Side-chain changes in a nanobody designed against a 4Fe-4S ferredoxin-type protein

The target was a 4Fe-4S ferredoxin-type domain-containing protein from Eubacteriales.

Target sequence: MKNDFRGNCVYCGHCQPCPSEIDIATVNKYMDIARLTPEHVPPSIKSHYQNLLHRGDECIGCRSCEKRCPFGVPVIENMAEASRVFGMGGNKASAE

Starting nanobody, numbered sequentially along the chain: EVQLVESGGGLVQAGGSLRLSCVASGIISYSTHHAWYRQPPGNERDWVATIRGDKIYYADSVKGRFTVSRDNAKNTLYLQMNSLEPEDTATYYCWDLYNNIWGQGTLVTVSS

Structure prediction before any mutation:
């Protein structure tokens, strides 16, 4: 039996704190928007993602967020997917 | 083909040590984002440690006992496990966070 259903983020913030300081709710929101038009992700959403201080590629996989989430959101998978959809961000504060 | 292959698991008595290896091949040999997870029998996978670039992060339950290191020339990630406890019994997995690729796992059994 296959369990493909995952909970959806309601942007409540109970997942915080994140050790990488990722604004998880905001990244999840941008992913929800991107999933509405997967063939053409709006350029404005890509730009907003790139302007985040900490982006999905900074996730360390610690699962602290998923343990706090009452809705079963697959946060780590969402962070990895955001990195693939929106790309790796530029760093103004540090190299690489 | 891109693969992660774990090895080094086995049976050890409480207080003992083991070193696990995770060998990366193919495109993921360029990745600097790897994690160790473990799945105790009958339980969910849980996080153990992450290496991300030069930084290493540990779960509280393993801090001071487990050490991650990496040999970039061999594309190998290591997990040195000391002062093992029966609660450390699990299948240990290596995970490439960036590519979302898991190894097949290596079993560690710690007897009391």
């Amino acid at each position: 039996m296959k369990n493909d259903f995952r909970g959806n983020c309601v942007y409540c913030g109970h997942c915080q704190p994140c050790p990488s300081e990722i604004d998880i709710a905001t990244v999840n929101k941008y992913m929800d928007i991107a999933r509405l038009t997967p063939e053409h992700v709006p350029p404005s959403i890509k730009s907003h993602y790139q302007n985040l201080l900490h982006r999905g590629d900074e996730c360390i996989g610690c699962r602290s967020c998923e343990k706090r989430c009452p809705f079963g959101v697959p946060v780590i998978e969402n962070m990895a997917e955001a990195s693939r959809v929106f790309g790796m961000g530029g760093n103004k504060a540090s190299a690489e | 083909e891109v693969q992660l292959v774990e090895s080094g698991g086995g049976l050890v008595q409480a207080g003992g040590s083991l070193r696990l290896s995770c060998v990366a091949s193919g495109i993921i040999s360029y990745s600097t984002h790897h994690a160790w997870y473990r799945q105790p029998p009958g339980n969910e996978r849980d996080w153990v440690a992450t290496i991300r670039g030069d930084k290493i992060y540990y779960a509280d339950s393993v801090k001071g006992r487990f050490t991650v290191s990496r040999d970039n020339a061999k594309n190998t990630l290591y997990l040195q496990m000391n002062s093992l406890e029966p609660e450390d019994t699990a299948t240990y997995y290596c995970w490439d966070l960036y590519n979302n690729i898991w190894g097949q796992g290596t079993l560690v059994t710690v007897s009391s």

All structures, and all gains, losses or neutral effects on binding, were computational estimates rather than measurements.

1. The first mutant combined T32Y and H33A in CDR1, where Thr32 had no steady contact and His33 grazed target Asp57. For predicted binding, the pair was highly beneficial, and this mutant became the reference. Tyr32 hydrogen-bonded to the target backbone at Gly56 and Ala80 and lay against Asp57, Ala80 and Met88, while Ala33 only brushed the target. Binder Leu97 gained contact with target Ile76, and binder Tyr98 with Ser83 and Arg84. The long tyrosine probably reached a surface that threonine could not, perhaps with room provided by alanine.

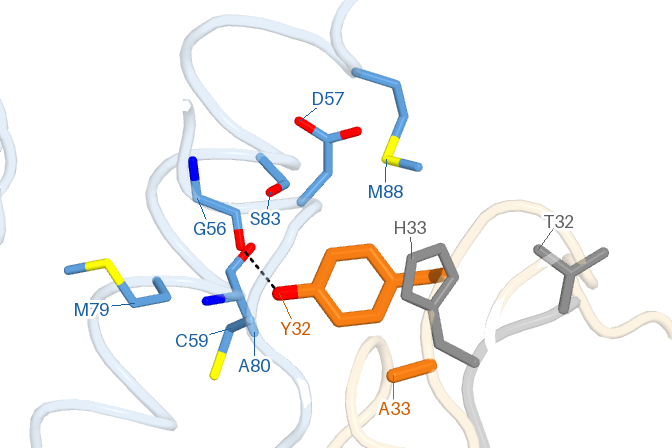
T32Y and H33A near target Gly56, Asp57 and Ala80, with the old binder laid onto the new pose (old side chains gray, new orange, target residues blue). Only one of the repeated predictions is pictured each time, with dashes for its possible hydrogen bonds; the text counts only contacts that most of the models share.

2. Y32W replaced that tyrosine, and W95D replaced a CDR3 tryptophan resting on target Ile76. The variant was predicted to bind worse and was dropped. Trp32 kept only target Met88, Asp95 made no lasting contact, and binder Leu97 also lost Ile76. Tryptophan lacks the hydroxyl, and aspartate probably suited the nonpolar isoleucine poorly.

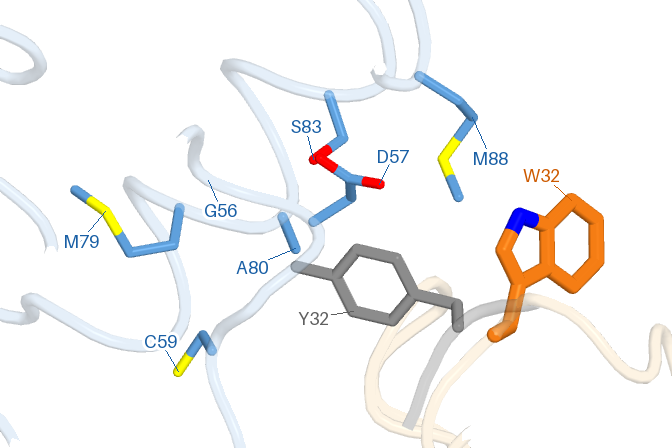
Y32W near target Gly56, Ala80 and Met88.

3. L97Y and N100R altered CDR3, where Leu97 leaned on target Ile76 and Asn100 skimmed Glu77. The pair amounted to a large downgrade in modelled binding. The pose shifted, and Tyr97 hydrogen-bonded to the target backbone at Gly56, Met79 and Ala80 as binder Tyr32 lost its own bonds there. The tyrosines seemingly competed for one site, and Arg100 brought a positive charge close to target Arg84.

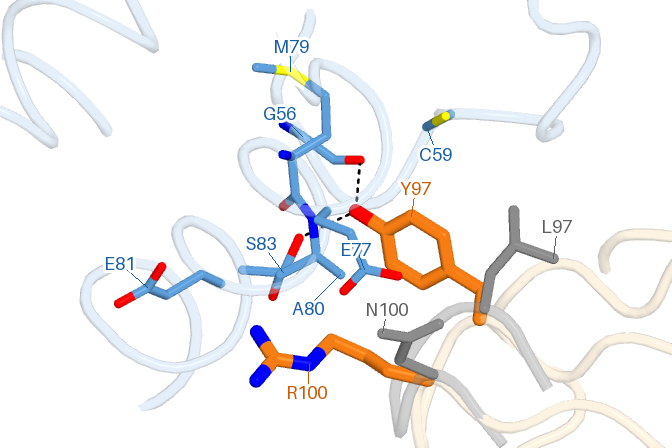
L97Y and N100R near target Gly56, Met79 and Ala80.

4. A33I and L97I replaced the lightly contacting Ala33 and the leucine on target Ile76. R52F removed a CDR2 arginine that lay against target Glu58 and held Asp57 by a salt bridge and a backbone hydrogen bond. The changes appeared to impair predicted binding severely. No reliable complex emerged, so the cause could not be traced.

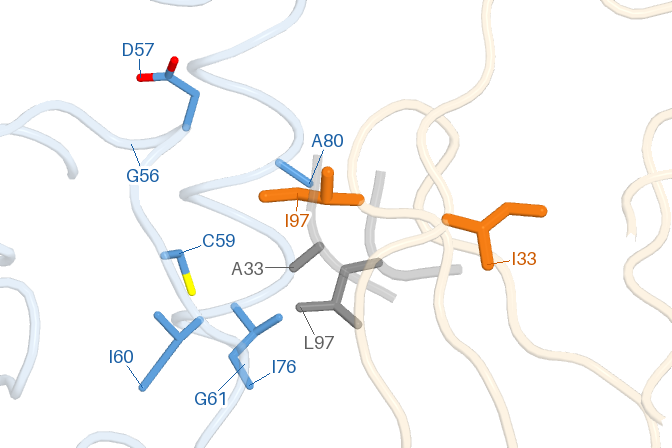
L97I and A33I near target Cys59, Ile60 and Ile76.

5. Y32N and R52Y replaced the two binder residues engaging target Asp57. For computed binding, the combination was harmful. Asn32 merely grazed target Met88, and binder Leu97 left Ile76. Tyr52 still hydrogen-bonded to target Asp57 but could form no salt bridge, so lost charge and shorter reach may both have mattered.

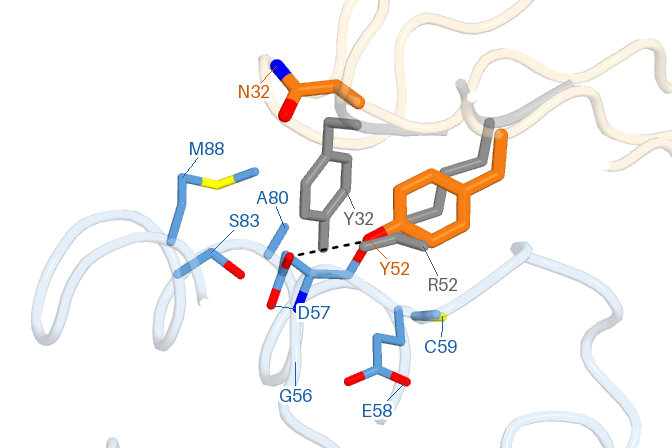
Y32N and R52Y near target Asp57, Glu58 and Met88.

6. A33F, R52P and L97Y changed the residues facing target Cys59 and Ile60, Asp57, and Ile76, respectively. This variant was discarded, with far worse predicted binding. It could not be placed with confidence, leaving crowding by the rings and loop distortion by proline as conjectures.

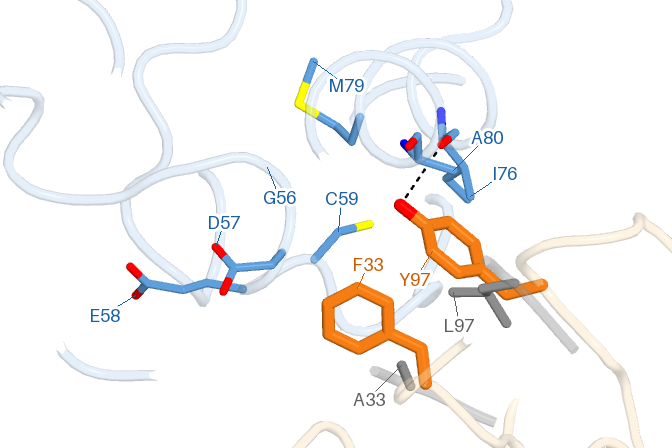
L97Y and A33F near target Asp57, Cys59 and Ile76.

7. S31D, A33P and D54T replaced Ser31, which brushed target Asp57 and Met88, the small Ala33, and Asp54, which had no steady partner. The set represented a large downgrade in expected binding. None of the new residues made firm contact, and binder Tyr32 lost both backbone hydrogen bonds. Proline may have reshaped CDR1, or target Asp57 may have repelled the new aspartate.

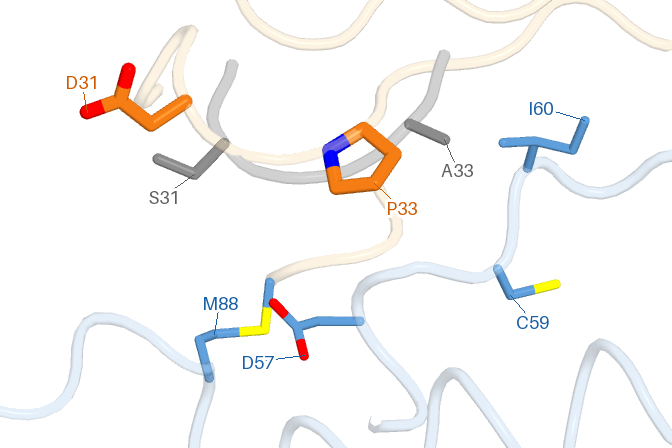
A33P and S31D near target Asp57, Cys59 and Met88.

8. Y32S, A33K and L97F replaced the hydrogen-bonding tyrosine, its small neighbour and the leucine against target Ile76. They appeared to weaken modelled binding greatly. In a shifted pose, Lys33 bonded to the target backbone at Asp57 and Cys59, and Phe97 met Cys59 and Ala80. These gains apparently did not compensate for Ser32 making no stable contact and binder Tyr98 losing its hold on target Ser83 and Arg84.

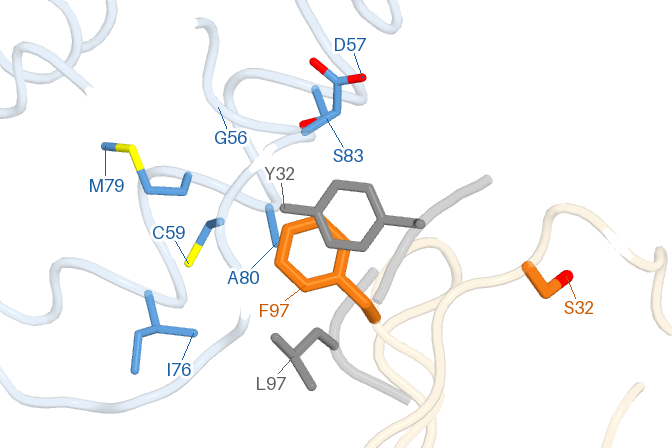
L97F and Y32S near target Cys59, Ile76 and Ala80.

9. L97N removed the leucine on target Ile76. Y98R removed a tyrosine that covered target Ser83, Arg84 and Met88 and made a backbone hydrogen bond with Arg84. For predicted binding, the pair was very harmful. Asn97 bonded to the backbone of target Cys59, but Arg98 scarcely reached the like-charged Arg84, and binder Tyr32 lost its hydrogen bonds. This surface probably preferred uncharged packing.

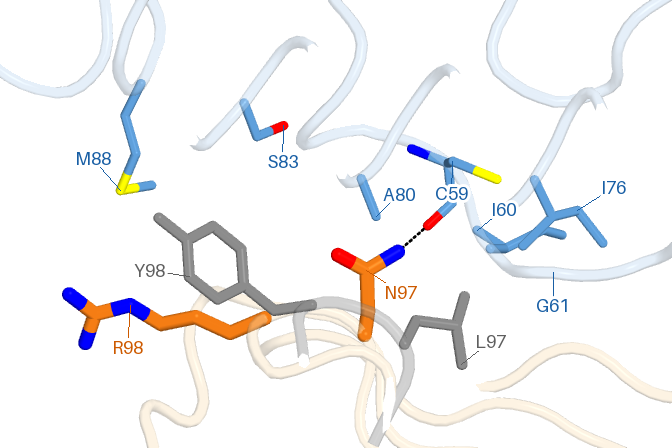
Y98R and L97N near target Cys59, Ile76 and Met88.

10. R52F removed the salt bridge to target Asp57, and Y98F took the hydroxyl from the ring covering Ser83, Arg84 and Met88. The mutant was set aside, its predicted binding being worse. Phe98 preserved the tyrosine's contacts, whereas Phe52 retained only target Glu58, and binder Tyr32 again lost its hydrogen bonds. The missing arginine was the likelier cause, although it was not isolated.

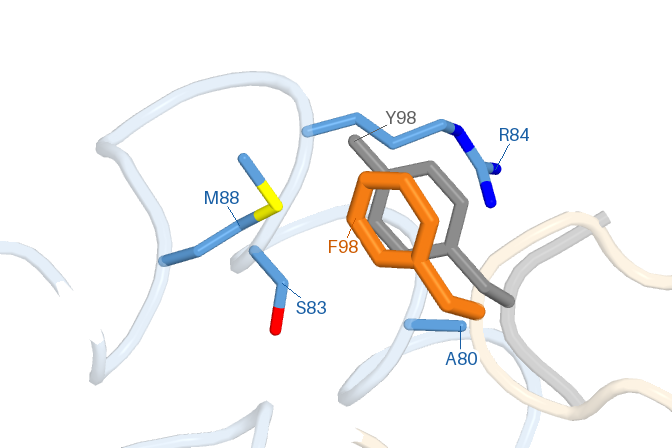
Y98F near target Ser83, Arg84 and Met88.

11. Y57A in CDR2 and L97T shortened the side chains resting on target Ile60 and Ile76. Together they were a large downgrade to computed binding. No dependable pose was obtained, though less nonpolar cover for both isoleucines was a plausible explanation.

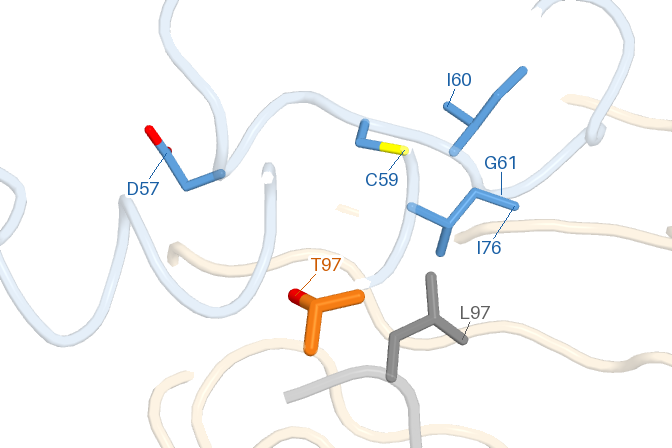
L97T near target Ile60 and Ile76.

12. T50M replaced a CDR2 threonine that touched target Ile60 and hydrogen-bonded to its backbone, while R52Y replaced the arginine paired with Asp57. The changes appeared to impair predicted binding greatly, and the binder's position was uncertain. Since Tyr52 had allowed a pose in mutant 5, suspicion fell on methionine, which is larger than threonine and lacks its hydroxyl.

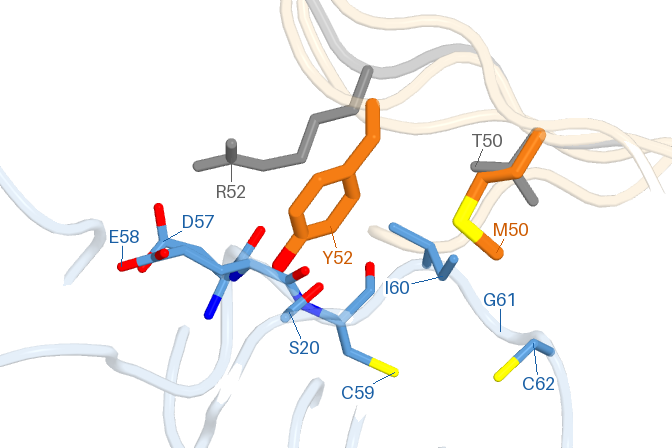
R52Y and T50M near target Asp57 and Ile60, with the variant laid onto the earlier design's pose.

13. R52G removed the side chain bridging to target Asp57, and Y57W enlarged the ring on Ile60. For expected binding, this was detrimental. Binder Trp57 still lay on target Ile60, but Gly52 held nothing and Tyr32 lost its bond to target Ala80. The missing salt bridge again offered a likely reason.

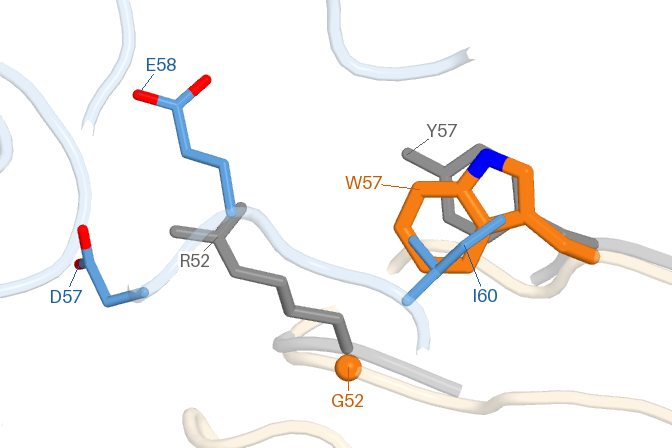
R52G and Y57W near target Asp57, Glu58 and Ile60.

14. S31P, Y32H and L97I replaced the marginally contacting serine, the tyrosine bonded to target Gly56 and Ala80, and the leucine on Ile76. The variant was predicted to bind worse and was not retained. Pro31 had no steady contact, His32 kept only target Met88, and Ile97 touched Ile60 instead of Ile76. Histidine was probably too short to reproduce the tyrosine's bonds.

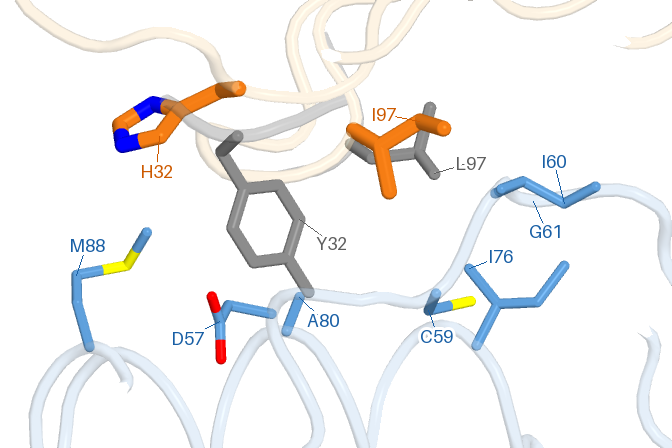
Y32H and L97I near target Ile60, Ile76 and Met88.

15. Y32F and T50E removed hydroxyls from residues bonded to the target backbone, and Y98R removed the ring over target Ser83, Arg84 and Met88. The combination was a severe downgrade in modelled binding. Without a credible pose, the effects of lost hydrogen bonds and added charges could not be separated.

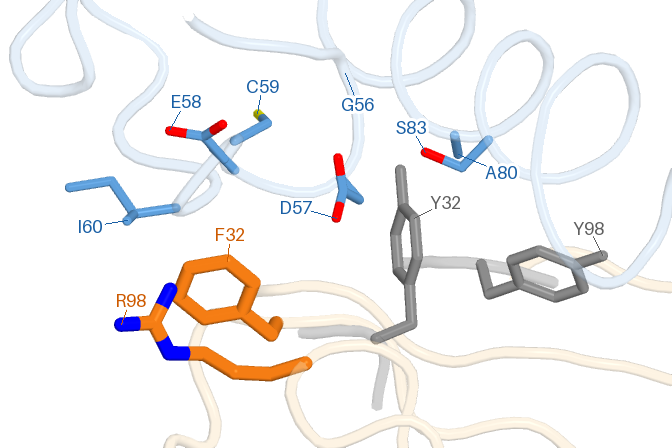
Y32F and Y98R near target Gly56, Ala80 and Ser83.

16. G53R and D54G changed CDR2 residues with no steady contact, and Y57F altered the ring on target Ile60. They appeared to improve predicted binding, and this mutant became the reference. Arg53 formed a salt bridge with target Asp57, bonded to the backbone of Gly89 and lay against Ser94. Gly54 made no contact, Phe57 stayed on target Ile60, Ala33 settled against that same isoleucine, and Tyr32 gained a bond to the backbone of target Met79. Added positive charge beside the acidic Asp57 probably helped, although no change was tested alone.

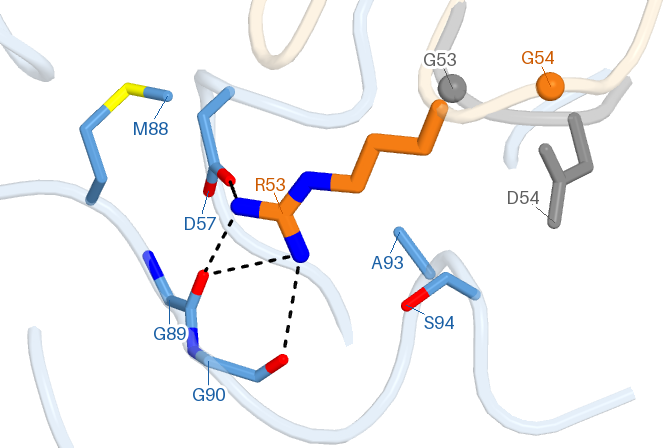
G53R and D54G near target Asp57, Gly89 and Ser94.

The best design overall was mutant 16, which carried T32Y, H33A, G53R, D54G and Y57F and was predicted to bind far better than the starting nanobody.

Final sequence: EVQLVESGGGLVQAGGSLRLSCVASGIISYSYAHAWYRQPPGNERDWVATIRRGKIFYADSVKGRFTVSRDNAKNTLYLQMNSLEPEDTATYYCWDLYNNIWGQGTLVTVSS

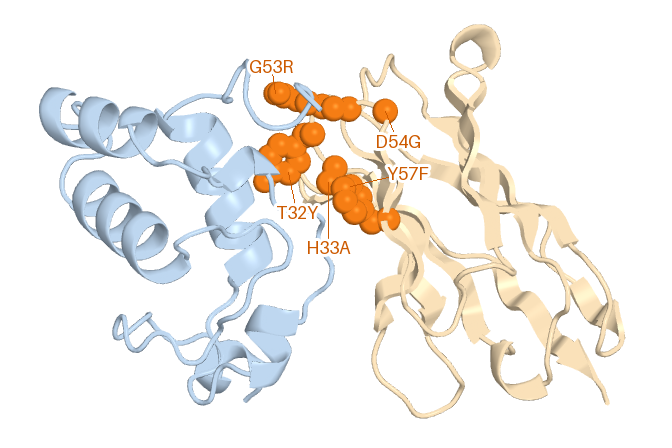
The final complex, with the target pale blue, the binder pale orange and side chains differing from the start as orange spheres.

The predictions favored a tyrosine at binder position 32, hydrogen-bonding to the target backbone around Met79 and Ala80, with a small residue at 33. They favored arginines at 52 and 53 beside target Asp57, threonine at 50 and an aromatic ring at 57 against target Ile60, tryptophan at 95 and leucine at 97 against Ile76, and a ring at 98 over Ser83, Arg84 and Met88. The framework, never varied, contributed Tyr37 and Trp47 along target residues 60–63, and Glu44 and Asp46 paired with target Arg63 and Lys67.

Because changes always came in groups, individual preferences remained inferences. The predictions nevertheless argued against replacing binder Tyr32, Arg52 or Leu97, enlarging Ala33, placing positive charge near target Arg84, or gaining new hydrogen bonds at the expense of those made by the binder's Tyr32.